Shaping an antibody against the UPF0237 protein DEQ85_05000

The target is DEQ85_05000, a UPF0237 protein from Bacillota. Its site spans several beta strands, a connecting loop and the helical stretch near the end of the chain. Every structure and outcome here is computed, and none has been measured.

Target sequence: MKAIVTIVGKDQVGIIANVCSQLAACNINILEISQKIMDGFFTMMLVTDLSGCKQPLDEVSELLKTCAEGKTLSIRIQREDMFDAMYKL

The starting antibody Fv: VH: QVQLVQSGSEVKKPGASVKVSCKASGYNIADEFHSWVRQAPGQGLEWMGWILAAYGLIKYGNNLQGRVTVTTDTSTATAYMEVRSLTSDDTAVYYCARGDFFGLDFAMSVWGQGTLVTVSS VL: DVVMTQSPLSLPVTLGQPASISCRSSQSLLHSDGNTYLNWFQQRPGQSPRRLIYKVSNRDSGVPDRFSGSGSGTTFTLKISRVEAEDVGIYYCMQDTETPWTFGQGTKVEIK

Modelled complex:
């Protein structure tokens, strides 16, 4: 099962390391990384593999949100099957 | 398929407001960039702004500063654009458009059919 | 604001012949991420705009291969290798490297 972790905001380097550490602690593998910077904010997307993850997705989501506390960032995790239903390719 | 269906044409008097709706289908509208573009009769295209509602991000163009508000309502899958204090210079076709946020392609790959707003006394 | 300047503004063409439209930006469209965010749109008479090209040279899905884009920095070109009757309309370049996003004035393509 795949999910996309999306990071949007102004703070960059330290947050990426923190997010990656939290994903590793949940046994979540990163398959792809993409980013785009626009107008002083950045968007980063991590395609992840949740097959080894024992935590429910909502618990992972809360952990990722703690990485953004006190920063000008938003972090979300969304399952791949939700994207397939939304974008119907 | 992804589709954007806009509300019908409107006739307004100077000083009034107009709110154009843009109903999306096939995706969660909060997760995507929605842009608004207008085109005065016989004129070119003018970008008015975009919204990325899931992240609370909004940007506006310079020509309409203070008079334009863009919003979304995820429960009805509808994006809105409101122009206040209308003048005859605001007569135009107003388009909504969306990007492909998850492809990091924010430019307007899908367009609504347009909404003619006519401002006359 | 980034100013986008197109030429020509009017382009009468003969069916089956090539056509070329130029676009110049007031500053480089090369983003710090290495991409150049230059787009081309087509607006057929009475229709909404349709994106043809993104990131200088990438055709959108369903766009015929007779359309091609090229350029870098501040100078860009849209080419139609063999103009067909359905290519009549107004063509716009547009940058999304920075806000406000800005369009060129448009180039009206007509069949002679």
């Amino acid at each position: 099962m795949k999910a996309i972790v999306t990071i949007v905001g102004k703070d960059q380097v330290g947050i990426i390391a923190n997010v990656c550490s939290q994903l590793a602690a949940c046994n979540i593998n990163i398959l792809e990384i993409s980013q785009k910077i626009m107008d002083g904010f950045f968007t980063m997307m991590l395609v992840t593999d949740l097959s080894g993850c024992k935590q429910p997705l909502d618990e992972v989501s809360e952990l990722l949100k703690t990485c953004a506390e006190g920063k000008t960032l938003s972090i979300r995790i969304q399952r791949e099957d939700m994207f397939d239903a939304m974008y119907k390719l | 398929q992804v589709q954007l269906v806009q509300s019908g044409s409107e006739v307004k008097k100077p000083g009034a407001s107009v709110k154009v709706s843009c109903k999306a289908s096939g995706y969660n509208i909060a997760d995507e960039f929605h842009s608004w573009v207008r085109q005065a009769p016989g004129q070119g295209l003018e970008w008015m702004g975009w919204i990325l509602a899931a992240y609370g991000l909004i940007k506006y163009g310079n020509n309409l500063q203070g008079r334009v508000t863009v919003t979304t309502d995820t429960s009805t899958a509808t994006a809105y654009m409101e122009v206040r204090s209308l003048t005859s210079d605001d007569t135009a076709v107003y388009y909504c458009a969306r990007g492909d946020f998850f492809g990091l392609d924010f430019a307007m790959s899908v367009w609504g059919q347009g909404t003619l707003v006519t401002v006359s006394s | 604001d980034v100013v986008m300047t197109q030429s020509p503004l009017s382009l009468p063409v003969t069916l089956g012949q090539p056509a070329s439209i130029s676009c110049r930006s007031s500053q480089s469209l090369l983003h710090s991420d290495g991409n150049t965010y230059l787009n081309w749109f087509q607006q057929r008479p009475g229709q909404s705009p349709r994106r043809l090209i993104y990131k200088v040279s990438n055709r959108d899905s369903g766009v015929p291969d007779r359309f091609s884009g090229s350029g870098s920095g501040t100078t860009f070109t849209l080419k139609i290798s063999r103009v067909e009757a359905e290519d009549v309309g107004i063509y716009y370049c547009m940058q999304d490297t920075e806000t406000p996003w800005t369009f060129g004035q448009g180039t009206k393509v007509e069949i002679k």

Heavy and light chain residues carry the prefixes H: and L:, target residues carry none, and numbering is sequential along each chain. Each trial modifies the incumbent, the best design so far, and is judged against it.

What happens with glycine in place of H:Phe33, methionine in place of H:Arg98, asparagine in place of H:Phe106 and aspartate in place of L:Tyr37? The set is expected to hurt. The original side chains lie against Met38, Tyr87 and Lys36, and the variant cannot be placed reliably. Removing three aromatic rings probably strips away too much covering surface.

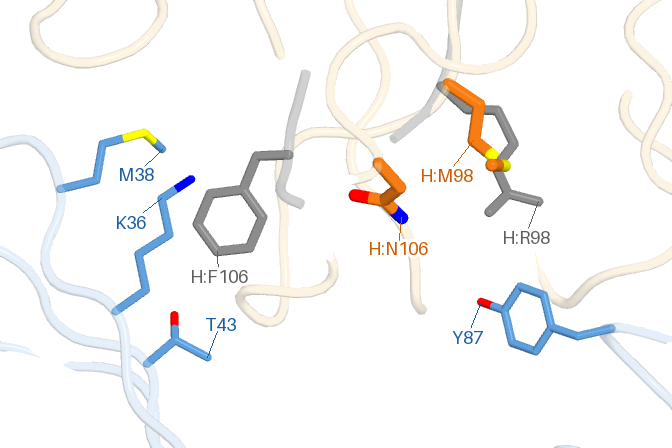
Asparagine at H:106 and methionine at H:98, overlaid on the earlier pose near Lys36, Met38 and Tyr87, with old side chains gray, new ones orange and target residues blue. In every panel, a dashed line is a polar contact in that particular model; the text follows the consensus of the predictions, so the two can differ.

How about isoleucine in place of H:Tyr27, arginine in place of H:Tyr55 and tryptophan in place of H:Phe101? These are strongly disfavored by the calculation. H:Tyr27 meets Tyr87, H:Tyr55 covers Val8, Ser74 and Arg76, and H:Phe101 rests on Thr6, Thr43 and Met45. No dependable pose emerges; a positive charge beside Arg76 is one possible cause.

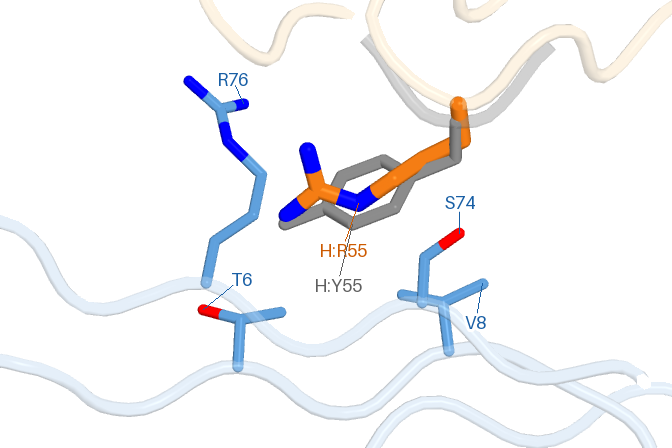
Arginine at H:55, overlaid on the earlier pose near Val8, Ser74 and Arg76.

What of serine in place of both H:Gly26 and H:Asn28, with glycine in place of L:Asp96? Binding is predicted to be greatly impaired. The heavy chain pair lies by Met86, while L:Asp96 in CDR-L3 forms a salt bridge with Lys36. Glycine cannot supply that charge, which may be why the pose becomes uncertain.

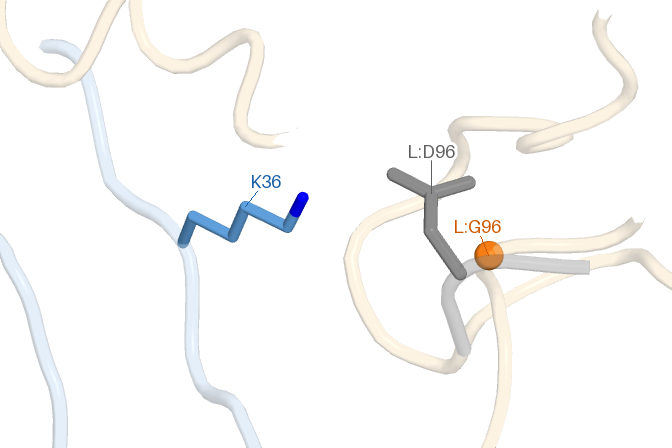
Glycine in place of L:Asp96, beside Lys36.

Suppose we put threonine in place of H:Asp31 and glutamine in place of L:Thr99? This pair is expected to hurt badly. H:Asp31 pairs with Arg76 and hydrogen bonds to Gln78, while L:Thr99 bonds to Asp39 through both backbone and side chain. Altering two polar anchors at once plausibly explains why the model finds no firm arrangement.

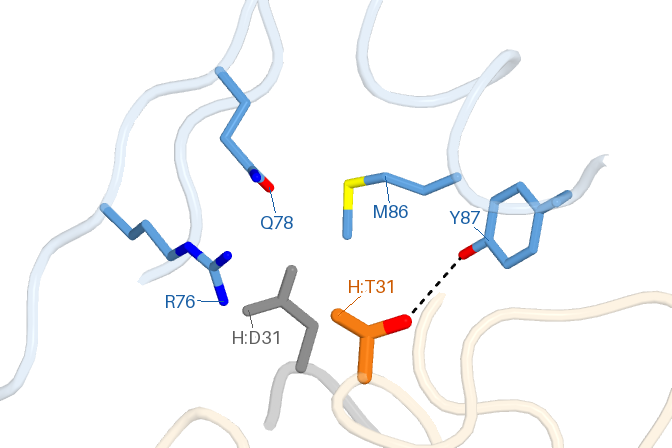
Threonine in place of H:Asp31, near Arg76, Gln78 and Tyr87.

How does the design take histidine in place of H:Tyr27, proline in place of H:Phe102, tyrosine in place of H:Phe106 and phenylalanine in place of L:Tyr37? The calculation heavily disfavors it. The old residues contact Tyr87, Met38 and Lys36, with H:Phe102 also reaching Met45, Gln78 and Phe83. The new pose is unresolved. Proline is the likeliest culprit, since it removes an aromatic ring and constrains the CDR-H3 backbone.

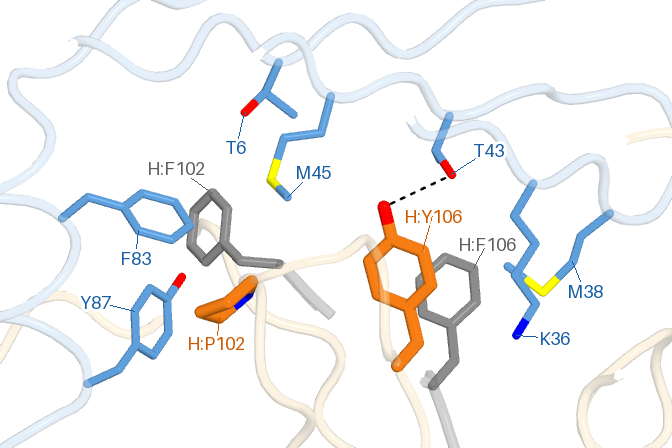
Proline at H:102 and tyrosine at H:106, with Lys36, Met38, Met45, Phe83 and Tyr87.

And valine in place of H:Gly26, with tyrosine in place of H:Phe101? They are predicted to impair binding severely. The glycine only grazes Ala85, Met86 and Tyr87, and the phenylalanine sits over Thr6, Thr43 and Met45. Valine may not tolerate a backbone shape that suits glycine, but without a trustworthy pose neither swap can be singled out.

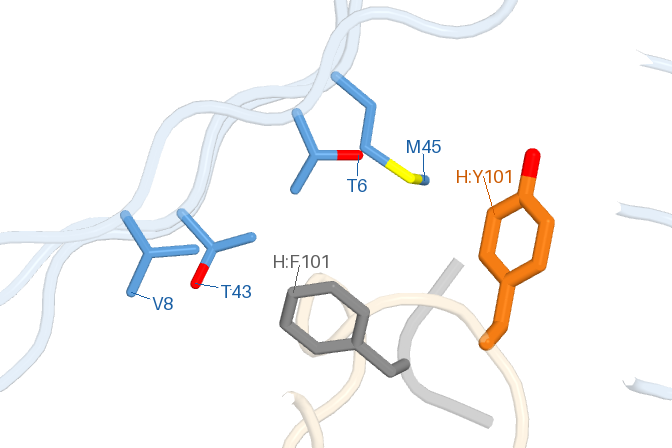
Tyrosine in place of H:Phe101, near Thr6, Val8, Thr43 and Met45.

What comes of tryptophan in place of H:Phe106 and asparagine in place of L:Asp33? The pair is predicted to improve binding. The larger CDR-H3 ring keeps Lys36 and Met38 and extends to Thr43. In CDR-L1, an aspartate that merely skimmed the target becomes an asparagine hydrogen bonded to the Gln35 backbone; its amide can donate a bond where aspartate cannot. Some neighbors shift too, with H:Phe101 exchanging Thr6 for Val8. Both swaps enter the incumbent, and the credit cannot be divided.

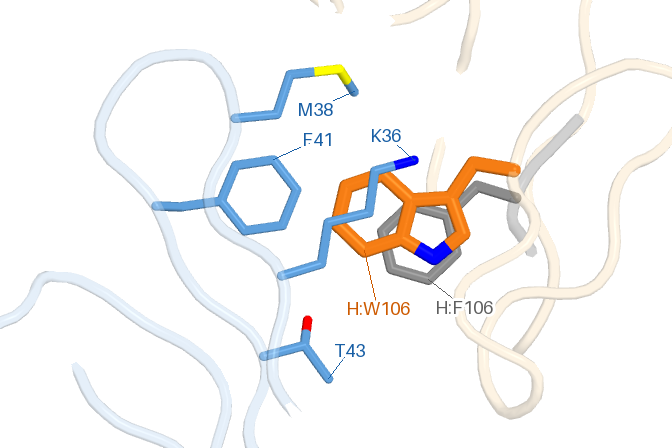
Tryptophan in place of H:Phe106, with Lys36, Met38, Phe41 and Thr43.

What about leucine in place of both H:Asp31 and L:Tyr37? This is expected to hurt. The antibody adopts a different pose, in which H:Leu31 lies against Thr6, Val8 and Ser74 instead of bonding to Arg76 and Tyr87. L:Leu37 loses the tyrosine's contact with Lys36. The new nonpolar contacts apparently fail to compensate.

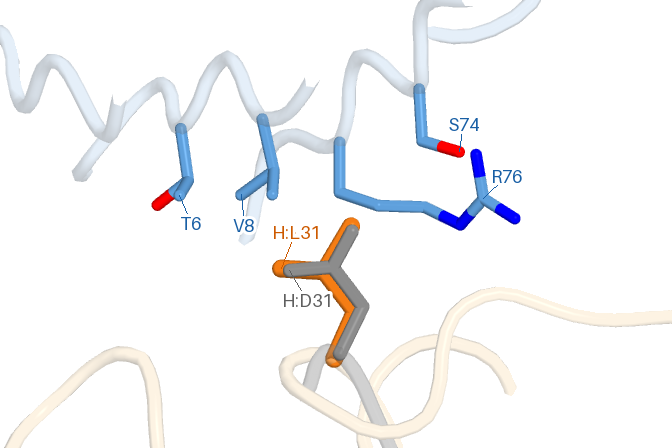
Leucine in place of H:Asp31, with the old binder overlaid on the new pose near Thr6, Val8, Ser74 and Arg76.

Where do isoleucine in place of H:Arg98 and arginine in place of L:Asn33 lead? The predicted binding is essentially unchanged. Neither residue at H:98 has a lasting hold on the target, and L:Arg33 still hydrogen bonds to Gln35, though no longer to its backbone. One polar link seems to substitute for another, and the incumbent stays.

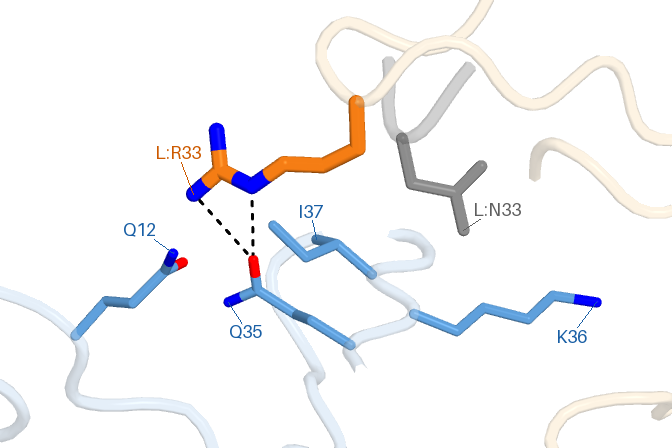
Arginine in place of L:Asn33, near Gln35, Lys36 and Ile37.

Now what if valine goes in place of H:Asp31, tryptophan in place of H:Phe33, arginine in place of H:Ala54 and serine in place of H:Arg98? The result is strongly disfavored by the calculation. H:Phe33 and H:Arg98 have no consistent contacts to lose, but the other swaps remove the acid paired with Arg76 and put a positive charge near it. Repulsion could account for the lack of a settled pose.

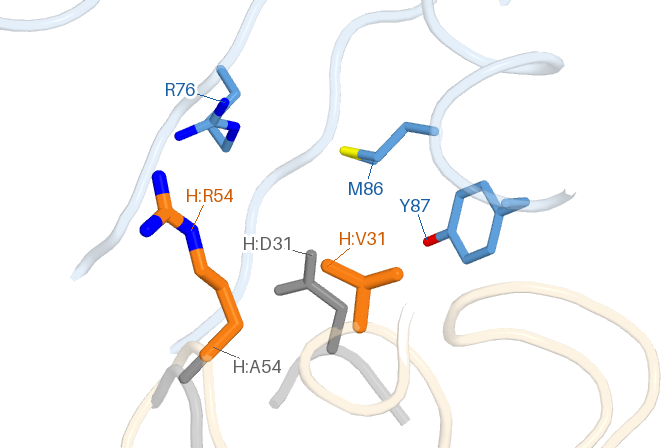
Valine at H:31 and arginine at H:54, near Arg76, Met86 and Tyr87.

How do arginine in place of H:Glu32, leucine in place of H:Phe33, methionine in place of H:Phe101 and threonine in place of H:Trp106 fare? They are predicted to impair binding. H:Arg32 settles against Tyr87, H:Leu33 brushes Met38 and H:Thr106 hydrogen bonds to Lys36. However, H:106 loses Thr43, while H:Met101 gives up Val8 and scarcely reaches Thr43. This suggests that broad rings serve the sheet better than slimmer side chains.

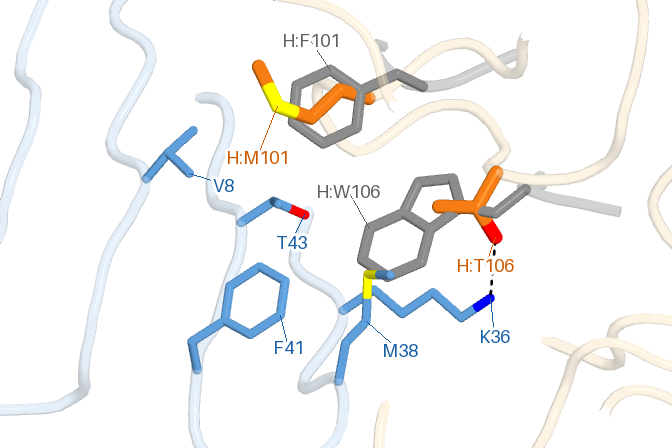
Threonine at H:106 and methionine at H:101, with Val8, Lys36, Met38 and Thr43.

What follows from serine in place of H:Leu57, valine in place of H:Phe102, phenylalanine in place of H:Leu104 and leucine in place of L:Asp96? A large loss of binding is predicted. The swaps disturb contacts with Phe41, the Met45, Phe83 and Tyr87 patch, and the strand from Ser34 to Lys36, and they remove the acid paired with Lys36. With so much altered and no credible pose, the cause stays open.

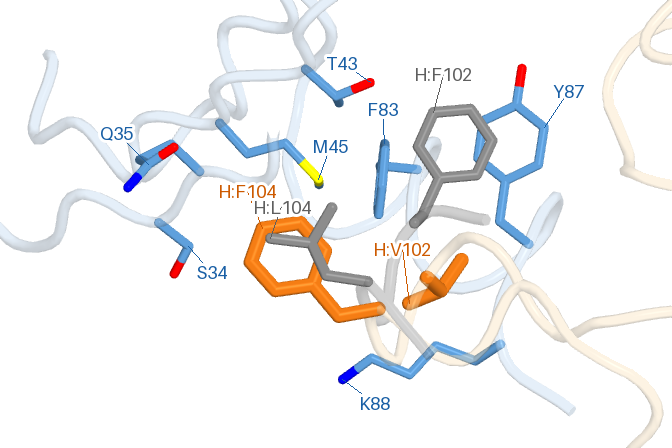
Phenylalanine at H:104 and valine at H:102, overlaid on the earlier pose near Ser34, Gln35, Met45, Phe83 and Tyr87.

What about glutamine in place of H:Asp31 and aspartate in place of H:Trp50? These are expected to hurt greatly, and the model cannot position the variant with confidence. Glutamine lacks the charge that pairs with Arg76. H:Trp50 only skirts Met38 and Asp39, but an acid there might repel Asp39 or leave neighboring loops unsupported.

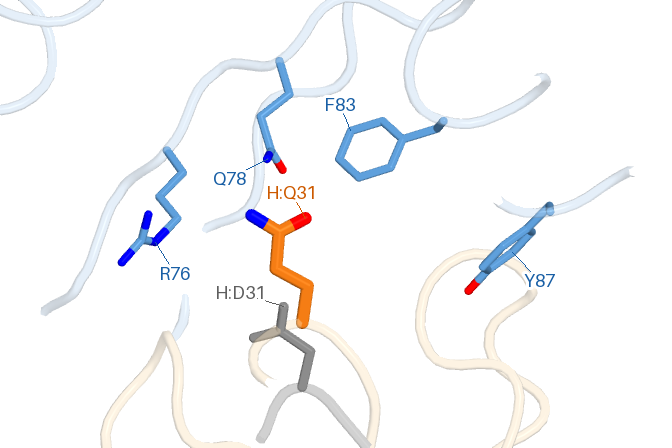
Glutamine in place of H:Asp31, near Arg76, Gln78 and Tyr87.

How does tyrosine in place of H:Phe101 do alongside isoleucine in place of H:Leu104? The calculation disfavors this by a wide margin. The phenylalanine covers Val8 and Thr43, and the leucine spans Ser34, Gln35, Lys36 and Thr43. Isoleucine branches closer to the backbone and may fit that strand poorly, although no reliable pose shows this.

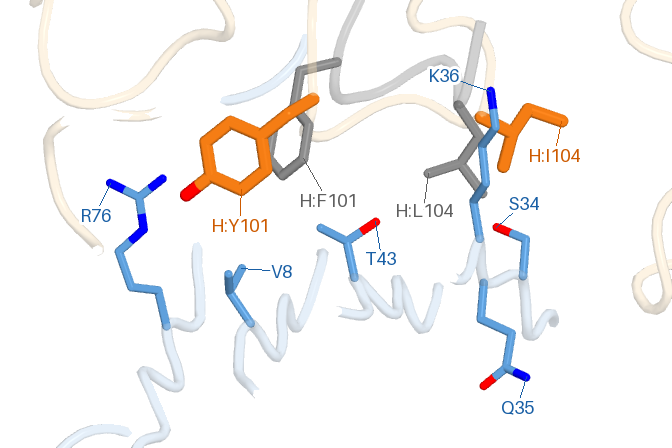
Isoleucine at H:104 and tyrosine at H:101, with Val8, Ser34, Gln35, Lys36 and Thr43.

What is the effect of arginine in place of H:Leu57, tyrosine in place of H:Phe102 and glutamine in place of L:His31? The trio is expected to help. H:Tyr102 retains Thr6, Met45, Phe83 and Tyr87 and adds a hydrogen bond to Arg76, a plausible source of the gain. H:Arg57 still leans on Phe41, as its long aliphatic stem allows. L:Gln31 loses the histidine's Lys36 contact and its bond to the Ile37 backbone, while L:Thr99 regains a backbone bond to Asp39. All three swaps are carried forward.

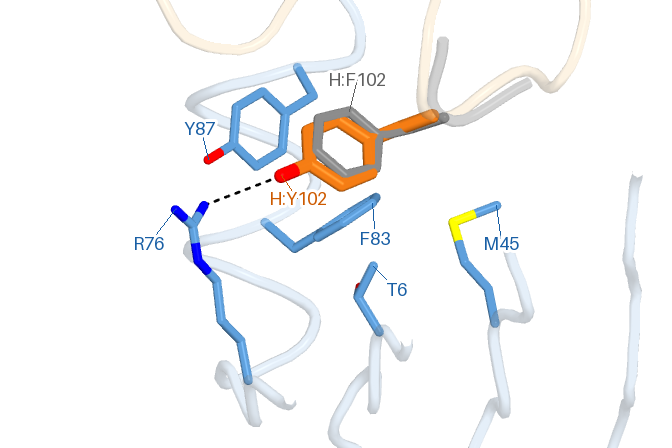
Tyrosine in place of H:Phe102, with Met45, Arg76, Phe83 and Tyr87.

And methionine in place of H:Asp31, glutamine in place of L:Tyr37 and histidine in place of L:Thr99? They are predicted to impair binding sharply. The originals engage Arg76 and Tyr87, Lys36, and Asp39, respectively. Disrupting these separate footholds together probably explains why no convincing pose remains.

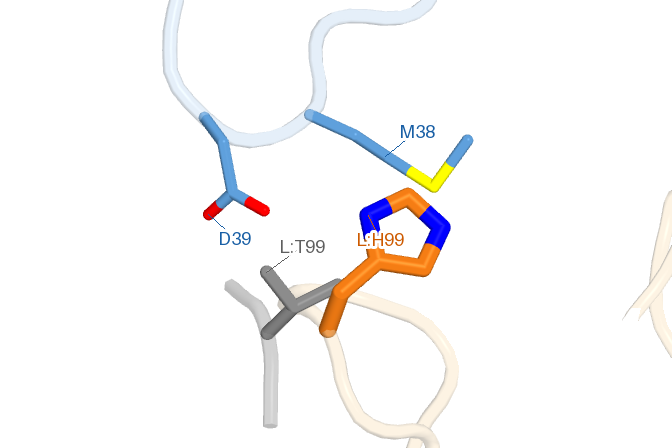
Histidine in place of L:Thr99, near Met38 and Asp39.

What do we get from arginine in place of H:Tyr27, threonine in place of H:Ala54, isoleucine in place of H:Leu104 and alanine in place of L:Glu98? This combination is disfavored by the calculation. H:Arg27 loses the tyrosine's contact with Leu89, while H:54 and L:98 remain peripheral. H:Ile104 holds Lys36 and Thr43 but lets go of Ser34, Gln35 and Met45, supporting the idea that leucine's shape fits better.

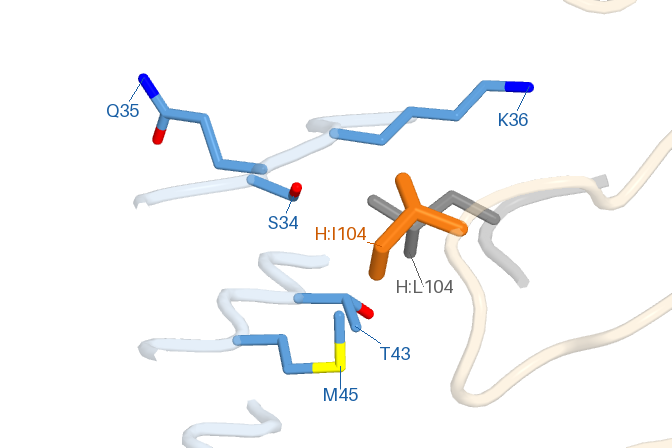
Isoleucine in place of H:Leu104, with Ser34, Gln35, Lys36, Thr43 and Met45.

What happens with tyrosine in place of H:Phe101, aspartate in place of H:Gly103, isoleucine in place of L:Thr97 and glutamine in place of L:Glu98? The set is predicted to improve binding. H:Tyr101 trades Val8 for Phe41 and hydrogen bonds to Thr43, and H:Asp103 forms a salt bridge with Lys88 where glycine had no stable contact. The light chain swaps stay at the margin near Met38. The new links appear to outweigh the loss of the salt bridge between H:Asp31 and Arg76, and all four swaps are kept. Tyrosine at H:101 also appeared in two heavily disfavored trials, so its accompanying swaps or the changed background probably matter.

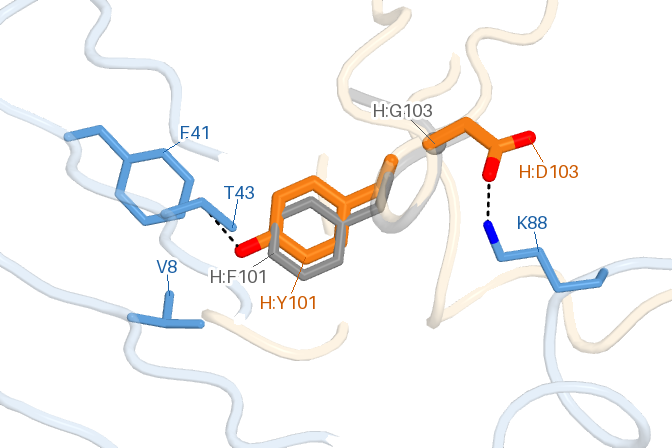
Tyrosine at H:101 and aspartate at H:103, with Val8, Phe41, Thr43 and Lys88.

That design is the best overall. It is predicted to bind far better than the start, with moderate confidence in its modelled interface.

Its sequence: VH: QVQLVQSGSEVKKPGASVKVSCKASGYNIADEFHSWVRQAPGQGLEWMGWILAAYGRIKYGNNLQGRVTVTTDTSTATAYMEVRSLTSDDTAVYYCARGDYYDLDWAMSVWGQGTLVTVSS VL: DVVMTQSPLSLPVTLGQPASISCRSSQSLLQSNGNTYLNWFQQRPGQSPRRLIYKVSNRDSGVPDRFSGSGSGTTFTLKISRVEAEDVGIYYCMQDIQTPWTFGQGTKVEIK

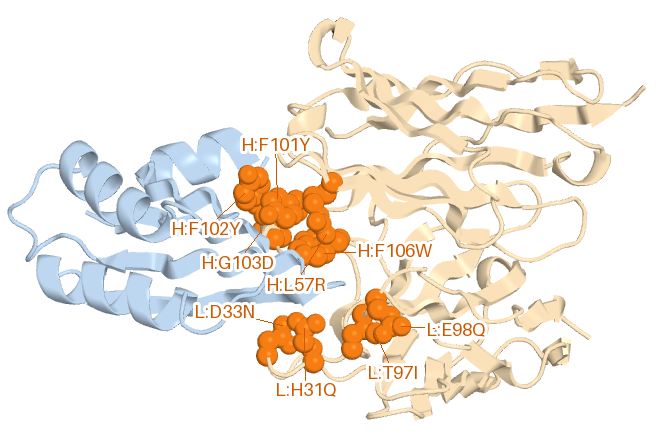
The whole final complex, with the target pale blue, the binder pale orange and side chains that differ from the start as orange spheres.

What, then, does this target want? The predictions favor a CDR-H3 that covers the sheet and adjoining helix with large side chains: tyrosine at H:101 over Phe41 and Thr43, tyrosine at H:102 against Met45, Phe83 and Tyr87, leucine at H:104 along Ser34 to Lys36, and tryptophan at H:106 over Lys36 and Met38. Around this core they favor acids at L:96 for Lys36 and H:103 for Lys88, a hydrogen bond donor at L:33 for Gln35, threonine at L:99 for Asp39, and tyrosines at L:37 and H:55.

The predictions argue against shrinking the central rings, putting isoleucine at H:104 or bringing positive charge near Arg76. Every trial that replaces H:Asp31 is also disfavored, although the best design does without its salt bridge. Since all swaps come in groups, these preferences are inferences about combinations, and no single swap is proven.